Substitutions in a nanobody designed against Thermus thermophilus type-4 uracil-DNA glycosylase

The target is type-4 uracil-DNA glycosylase from Thermus thermophilus: MTLELLQAQAQNCTACRLMEGRTRVVFGEGNPDAKLMIVGEGPGEEEDKTGRPFVGKAGQLLNRILEAAGIPREEVYITNIVKCRPPQNRAPLPDEAKICTDKWLLKQIELIAPQIIVPLGAVAAEFFLGEKVSITKVRGKWYEWHGIKVFPMFHPAYLLRNPSRAPGSPKHLTWLDIQEVKRALDALPPKERRPVKAVSQEPLF

The starting binder is a nanobody, numbered sequentially rather than by an antibody scheme: QLQLVESGGGLVQAGGSMRLSCAASRNVVSFDMGWHRQAPGKQRELVAKIFGSSTDYADSVKGRFTISRDNTKNTVYLQMNSLKVEDTAVYYCAATNSVFGLSYWGQGTQVTVSS

In silico complex, binder last:
């Protein structure tokens, strides 16, 4: 199974109710061997129209954040918790998120084998941290998820609503956070093929 | 790390022309790029800036200087025509990330206009 084959399978997904309102499945894009994977909440209007993640206003801001820190978007893999746009851009429901992550996200992580995952916003952070979180309290700290380093950050949409650059502002904290991601990314050893661990009594989930 | 390296400066007679180049170490499409200058005993001043297709110039150089960029080469240019002795300065390339308000500067290149 390759990432390209998985993406082709996802284009016809009918596993949850979000298929009813979507225009296009937004599987993800970027380097299939990326060291860094960025995971947002779900597609918005522009993403739904194009089938590409993070291309609307929040996505354009993400591009500028990555560029400021010298992280080429094409070297990263970018996706979301859910691959289909929820009606009226509501947050995904827990069952929608579980179905979509079980079917697609966990397989993407297995195939890409990133060394760092950056969840953007509370929905994505809650998935990796395994509990309800306040993004303001968990951002900017290192966690571990199944042997992968996890570093939650603010979702770019939050920065659009909070434009101040003053000390302690969401933008200022995001600059500190993305620099820390860049530092850690540069410090990584050469990426090795992840050995298949002796299977635990449970799969990755 | 964004590094900027200026080139093209030197000695030129008044009325002459000169083209400065600023090579960036990586893609700068999303940066506000600009040229500043600092004459002896003066404060550094903005000369020209470019973001996308939008340009802006100091009043003292309008009609004489043109800023441009080539994103395929990660390079910004300053074409300076009808040079005056008052244009004598060290010229600095600058890149500003508008999201965070951070600036990156080159080391500067000397432009000397003789009468």
């Amino acid at each position: 199974m390759t990432l390209e084959l998985l993406q082709a399978q996802a284009q016809n997904c009918t596993a949850c109710r979000l298929m009813e309102g979507r225009t296009r499945v937004v599987f993800g894009e970027g380097n299939p061997d990326a060291k860094l994977m960025i995971v947002g909440e779900g597609p918005g209007e522009e993403e739904d129209k194009t089938g590409r993640p993070f291309v609307g206003k929040a996505g354009q801001l993400l591009n500028r954040i990555l560029e400021a820190a010298g992280i080429p978007r094409e070297e990263v893999y970018i996706t979301n918790i859910v691959k289909c746009r929820p009606p009226q851009n509501r947050a995904p429901l827990p069952d929608e998120a579980k179905i979509c992550t079980d079917k697609w996200l966990l397989k993407q992580i297995e195939l890409i084998a990133p060394q760092i995952i950056v969840p953007l916003g509370a929905v994505a952070a809650e998935f990796f941290l395994g509990e309800k979180v306040s993004i303001t309290k968990v951002r900017g700290k290192w966690y571990e998820w199944h042997g992968i380093k996890v570093f939650p950050m603010f979702h770019p949409a939050y920065l659009l609503r909070n434009p101040s650059r003053a000390p302690g502002s969401p933008k200022h904290l995001t600059w500190l956070d993305i620099q820390e991601v860049k530092r850690a990314l540069d410090a990584l050893p050469p990426k090795e093929r992840r050995p298949v661990k002796a299977v635990s009594q449970e799969p990755l989930f | 790390q964004l590094q900027l390296v200026e080139s093209g400066g030197g000695l030129v007679q008044a009325g002459g022309s000169m083209r400065l180049s600023c090579a960036a170490s990586r893609n700068v499409v999303s940066f506000d790029m600009g040229w500043h200058r600092q004459a002896p005993g003066k404060q550094r001043e903005l000369v020209a800036k470019i973001f996308g297709s939008s340009t802006d110039y100091a009043d003292s150089v309008k009609g004489r200087f043109t800023i441009s960029r080539d994103n395929t080469k990660n390079t910004v240019y300053l074409q300076m025509n009808s040079l005056k002795v008052e244009d004598t300065a060290v010229y600095y390339c600058a890149a500003t990330n508008s999201v965070f308000g951070l600036s990156y500067w080159g080391q500067g290149t000397q432009v000397t206009v003789s009468s």

All structures, and all gains, losses and ties in binding, are computed rather than measured.

Trial 1 applies V29I/F100L, in CDR1 and CDR3 respectively, to the starting design, which is the initial reference. That design cannot be placed reliably on the target, so neither old residue has assignable contacts. With V29I/F100L, the binder likely ranks below the reference. Its placement is also uncertain, leaving no contacts to explain the loss, and both changes are dropped.

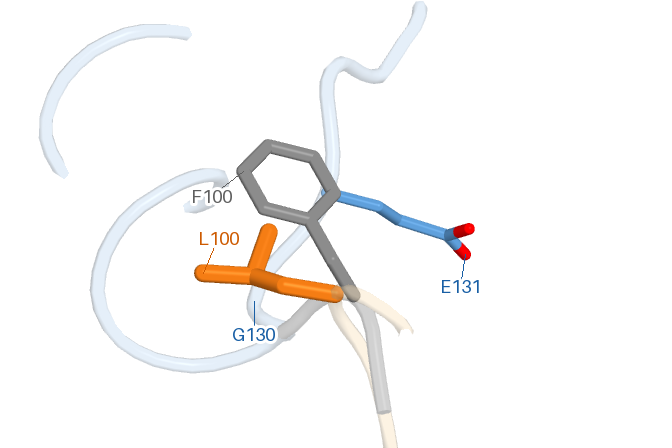
F100L is shown with the old binder laid onto the new pose, the old side chain in gray, the new one in orange and target residues G130 and E131 in blue. Each close-up shows one of several predicted models, with close polar atoms joined by dashes; some don't hold up in repeat predictions, and the text doesn't count them.

Trial 2 makes S30A/L102V, again in CDR1 and CDR3 and again at positions without defined contacts. Predicted binding improves over the reference. The binder now adopts a credible pose, with A30 against target E67 and V102 against target W175. Losing a hydroxyl and shortening an aliphatic side chain may help the loops settle on the target's helices, although this trial cannot separate the two effects. The variant becomes the reference.

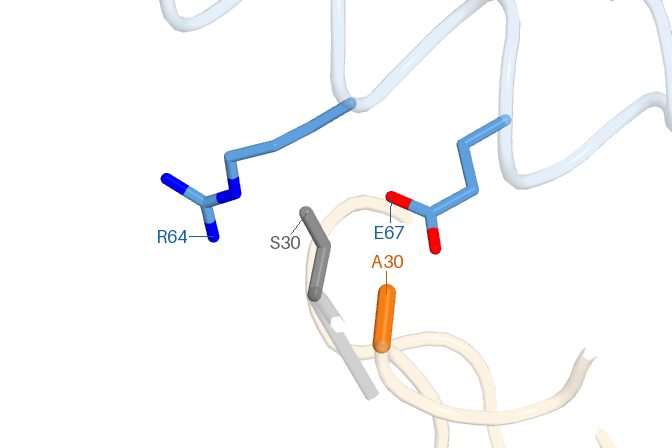
S30A is shown with target residues R64 and E67.

Trial 3 introduces V29K/F100I. Binder V29 only grazes target E67, whereas F100 lies among target I65, A68, K171, T174 and W175. The variant is predicted to be a far worse binder than the reference. It has no dependable pose and is discarded. Isoleucine probably cannot fill the space occupied by the phenyl ring, though the added charge at position 29 may also contribute.

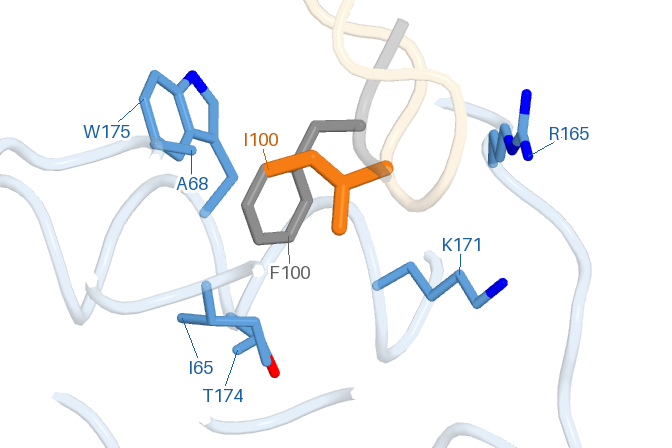
F100I is shown with target residues I65, A68, R165, K171, T174 and W175.

Trial 4 tests V99L in CDR3, where the valine rests on target L61 and R64 and makes a backbone hydrogen bond to target R165. The mutant is expected to bind more avidly than the reference. L99 retains L61 and R64 and reaches target I65, although its backbone no longer bonds to R165. Elsewhere, binder R26 gains contact with target A69. The longer side chain plausibly covers more of the nonpolar helix surface, and the change is carried forward.

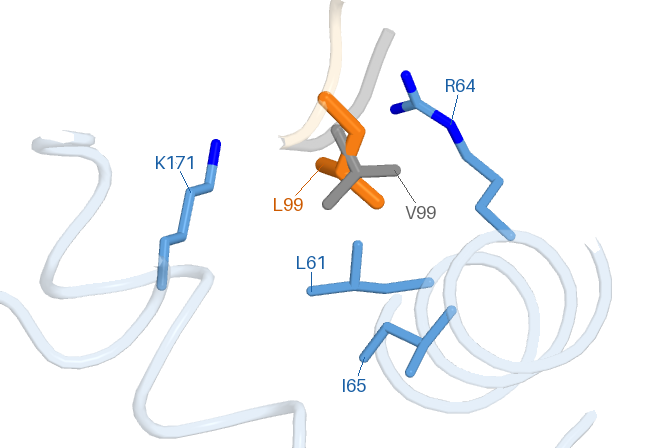
V99L is shown with target residues L61, R64, I65 and K171.

Trial 5 makes G52K/T96Y, in CDR2 and CDR3, replacing residues that have no consistent contact with the target. The binder bearing both changes is computed to outperform the reference. Y96 forms a hydrogen bond to target R165, while K52 finds no lasting partner. The reach of tyrosine's hydroxyl offers a possible explanation, but an indirect effect of K52 cannot be excluded. Both changes enter the reference.

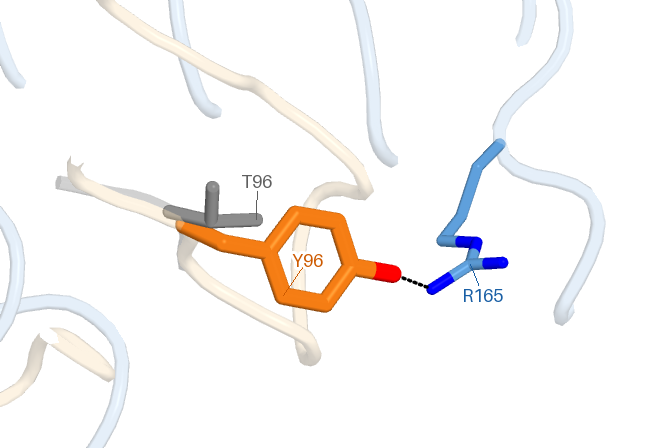
T96Y is shown with target residue R165.

Trial 6 introduces S98E/S103G in CDR3. Binder S98 bonds through its backbone to target R165, and S103 has no regular target partner. Relative to the reference, predicted binding is about the same. E98 keeps the backbone bond and adds salt bridges to target R64 and R165. However, the hydrogen bonds from binder Y96 to R165 and from binder R26 to the backbone of target A68 disappear. These losses may offset the new charge pairing, and neither change is kept.

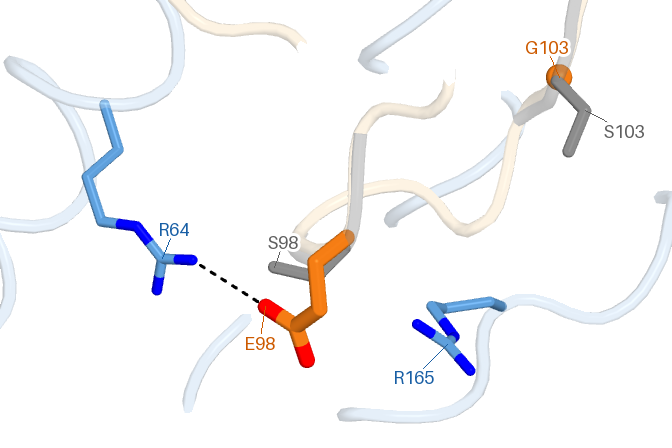
S98E/S103G is shown with target residues R64 and R165.

Trial 7 tests L99Q, replacing the leucine that lies across target L61, R64 and I65. With L99Q, the binder likely ranks far below the reference. No reliable pose remains, and the change is rejected. Glutamine is similar to leucine in size, which suggests that the difficulty is a neutral polar amide that gives up nonpolar contact without supplying a charge pair in return.

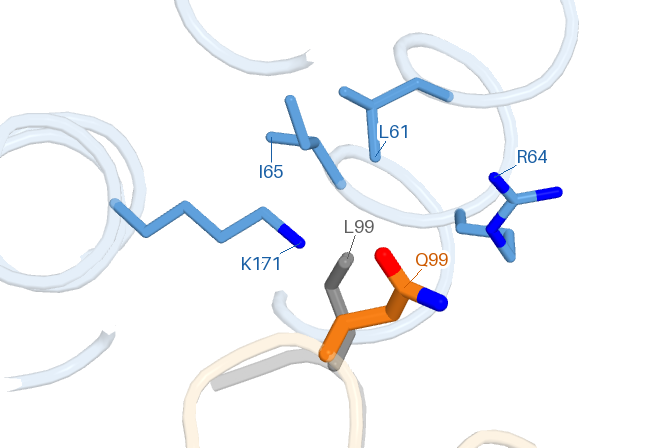
L99Q is shown with target residues L61, R64, I65 and K171.

Trial 8 makes V28T/S103G, in CDR1 and CDR3, where neither old residue steadily engages the target. Modelled binding deteriorates versus the reference. The new residues do not engage it either, but other contacts shift. Binder V29 settles on target E67, binder F31 moves from target W175 to A68, and binder R26 and Y96 lose their hydrogen bonds to the target. An indirect effect on loop shape is plausible, though it cannot be assigned to either change alone. Both are dropped.

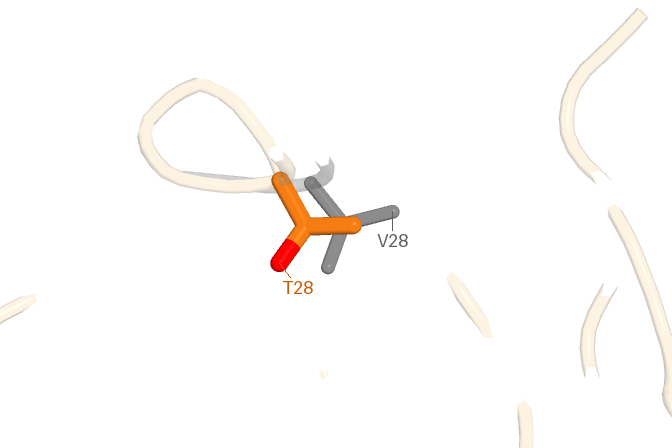
V28T is shown, with no target residue near enough to be drawn.

Trial 9 applies L99V, shortening the side chain that touches target L61, R64 and I65. The variant is predicted to be about as good a binder as the reference. V99 touches only R64, binder F31 leaves target W175, and binder Y96 loses its bond to target R165. The contacts do not explain the tie. Leucine was preferred in trial 4, before G52K/T96Y, so its advantage may depend on the surrounding sequence. The reference keeps L99.

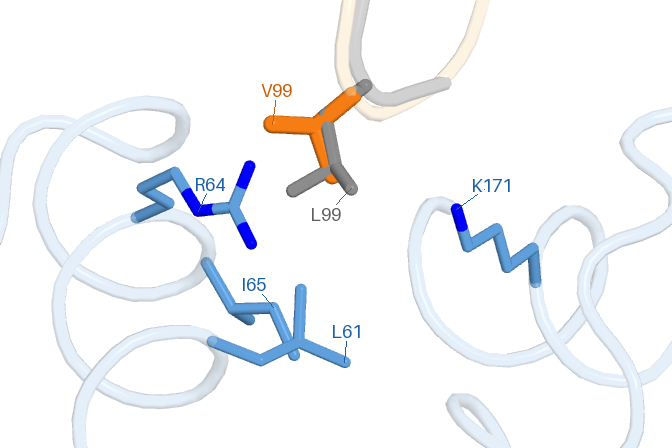
L99V is shown with target residues L61, R64, I65 and K171.

Trial 10 tests L99K at the same leucine, which sits on target L61, R64 and I65. The mutant is expected to bind far less avidly than the reference. It cannot be positioned with confidence and is discarded. A likely reason is that lysine brings a positive charge to a partly nonpolar patch already flanked by the positive target residues R64 and K171.

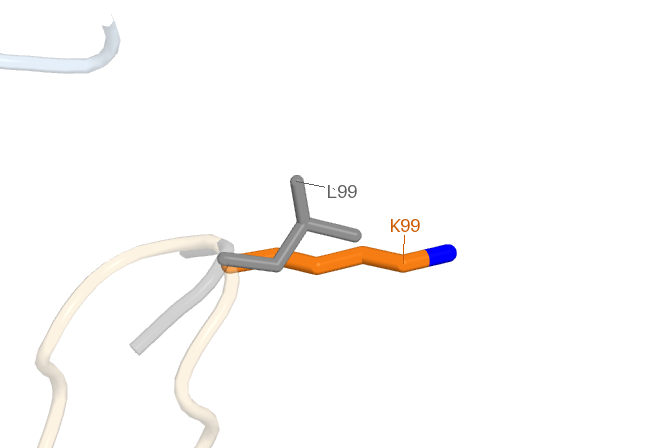
L99K is shown with the old binder laid onto the new pose and no target residue near enough to be drawn.

Trial 11 introduces R26L/L99E. Binder R26, in CDR1, bonds to the backbone of target A68 and leans on A69, while L99 covers target L61, R64 and I65. The binder bearing this pair is computed to perform like the reference. L26 merely brushes target Q179. E99 stays against L61, forms salt bridges with target R64 and K171, and makes a backbone hydrogen bond to K171. Charge pairing may explain why glutamate is tolerated where glutamine and lysine are not, although its effect is not separated from that of R26L. The reference is unchanged.

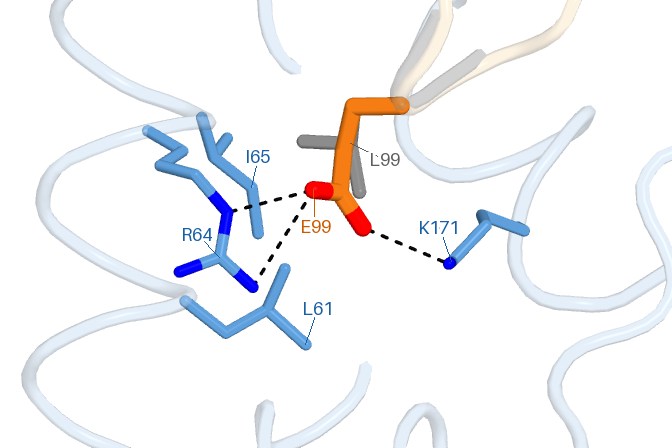
L99E is shown with target residues L61, R64, I65 and K171.

Trial 12 makes F31I/F100S. Binder F31, in CDR1, rests on target W175, and F100 contacts that same tryptophan along with target I65, A68, K171 and T174. Relative to the reference, predicted binding is far worse. The variant lacks a trustworthy pose and is rejected. Removing both aromatic rings probably strips much of the nonpolar contact around W175, but the share due to each change is unknown.

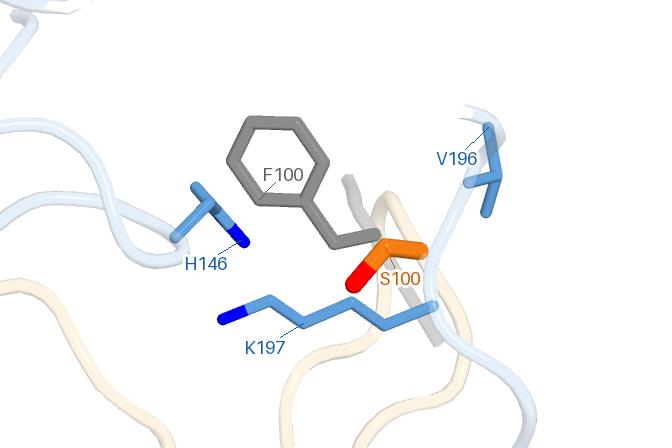
F100S is shown with the old binder laid onto the new pose, together with target residues H146, V196 and K197.

Trial 13 tests A30G, at an alanine that in the current reference touches target E67 and A68. With A30G, the binder likely ranks alongside the reference. G30 only skims E67. Binder R26 gains contact with target G70, binder S98 bonds to target R64, and binder F31 shifts from target W175 to A68. Binder Y104 loses both its hydrogen bond to W175 and its packing there. The gains and losses appear to balance, suggesting that the methyl group is dispensable. The reference retains A30.

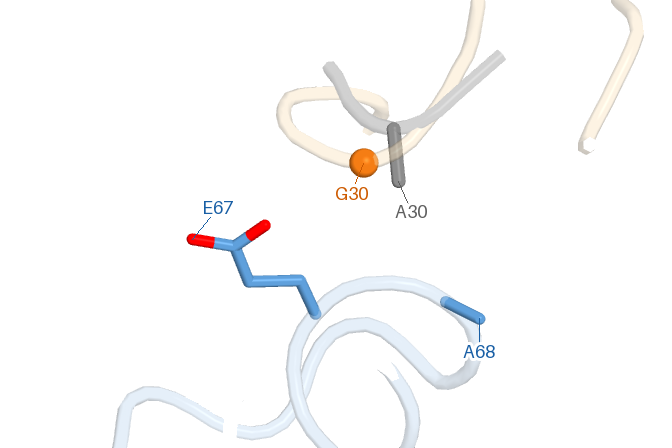
A30G is shown with target residues E67 and A68.

Trial 14 applies A30S, restoring the starting residue in place of the alanine next to target E67 and A68. Predicted binding deteriorates sharply versus the reference. S30 keeps only E67, binder R26 loses its bond to the A68 backbone, and binder F100 loses contact with target K171, while binder Q1 gains a backbone hydrogen bond to target Q179. Since glycine is tolerated, the hydroxyl may be too bulky or too costly to shield from water here. This supports a role for S30A in the gain of trial 2, and A30 stays.

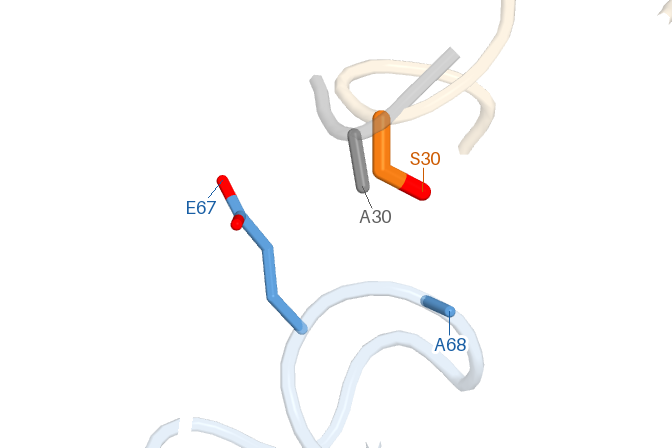
A30S is shown with target residues E67 and A68.

Trial 15 introduces S98D/L99Y, replacing the serine whose backbone bonds to target R165 and the leucine on target L61, R64 and I65. The variant is predicted to be a worse binder than the reference. D98 keeps the backbone bond and adds a salt bridge to R165, while Y99 touches target L61, R64 and K171 but not I65. Binder F31 moves from target W175 to A68, and the hydrogen bonds of binder R26 and Y96 are lost. The large ring may displace the loop, or aspartate may compete with Y96 for R165. Neither change is adopted.

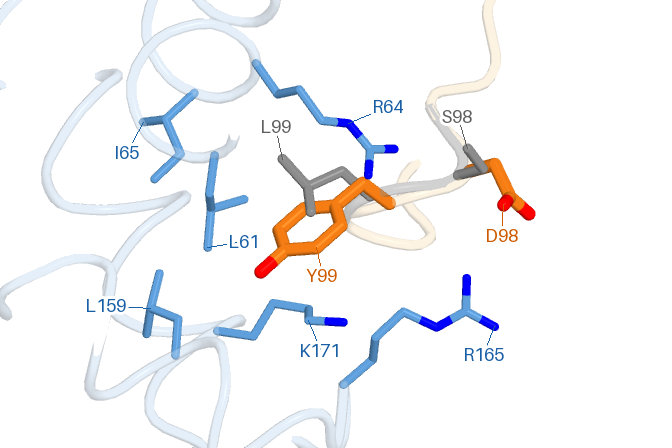
S98D/L99Y is shown with target residues L61, R64, I65, L159, R165 and K171.

Trial 16 makes L99V/F100L. Binder L99 contacts target L61, R64 and I65, and F100 sits among target I65, A68, K171, T174 and W175. The mutant is expected to bind far less avidly than the reference. It has no well-defined pose and is discarded. Because L99V alone is neutral in trial 9, the loss points to F100L, either by itself or in combination with the valine. Leucine presumably lacks the broad, flat surface that this site favors.

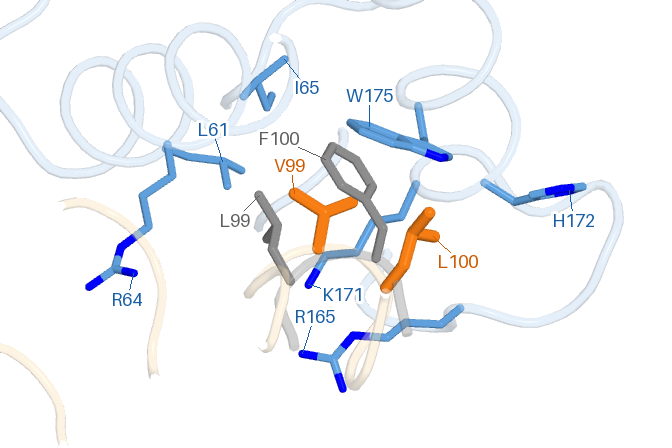
L99V/F100L is shown with target residues L61, R64, I65, R165, K171, H172 and W175.

The best design overall is the reference established in trial 5, which carries S30A/G52K/T96Y/V99L/L102V. It is predicted to bind far better than the starting design, and its interface is modelled with moderate confidence.

Its sequence is: QLQLVESGGGLVQAGGSMRLSCAASRNVVAFDMGWHRQAPGKQRELVAKIFKSSTDYADSVKGRFTISRDNTKNTVYLQMNSLKVEDTAVYYCAAYNSLFGVSYWGQGTQVTVSS

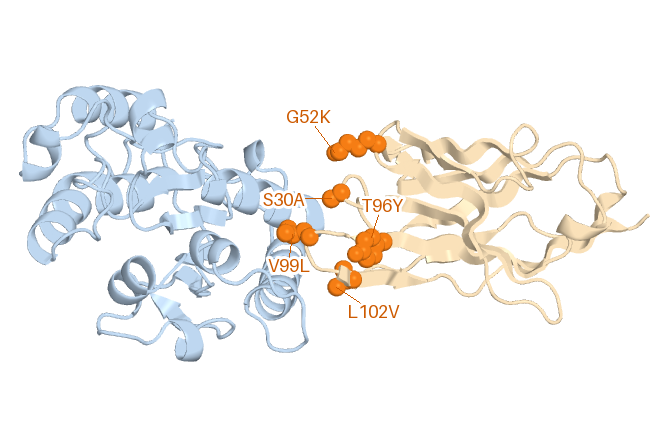
The whole final complex is shown with the target in pale blue, the binder in pale orange and the side chains that differ from the start as orange spheres.

For this target, the predictions favor a binder whose CDR3, supported by CDR1, lays nonpolar side chains on the helical surface spanning target L61 to A69 and K171 to W175. Phenylalanine is favored at binder position 100, since every variant replacing it ranks lower, though each also carries a second change. Position 99 suits leucine, with valine comparable in the final background and glutamate tolerated alongside R26L, apparently by pairing with target R64 and K171. Position 30 calls for alanine or glycine. Binder F31, V102 and Y104 supply aromatic and aliphatic contact with target W175, while binder Y96 and the S98 backbone bond to target R165 and binder R26 bonds to the backbone of target A68. None of these supporting positions is tested by a single change.

The predictions argue against serine at binder position 30, glutamine or lysine at 99, and smaller, nonaromatic residues at 100. Variants with an acidic residue at 98 form salt bridges without any predicted net gain, so preserving the nonpolar core and the existing hydrogen bonds appears more useful than adding charge pairs.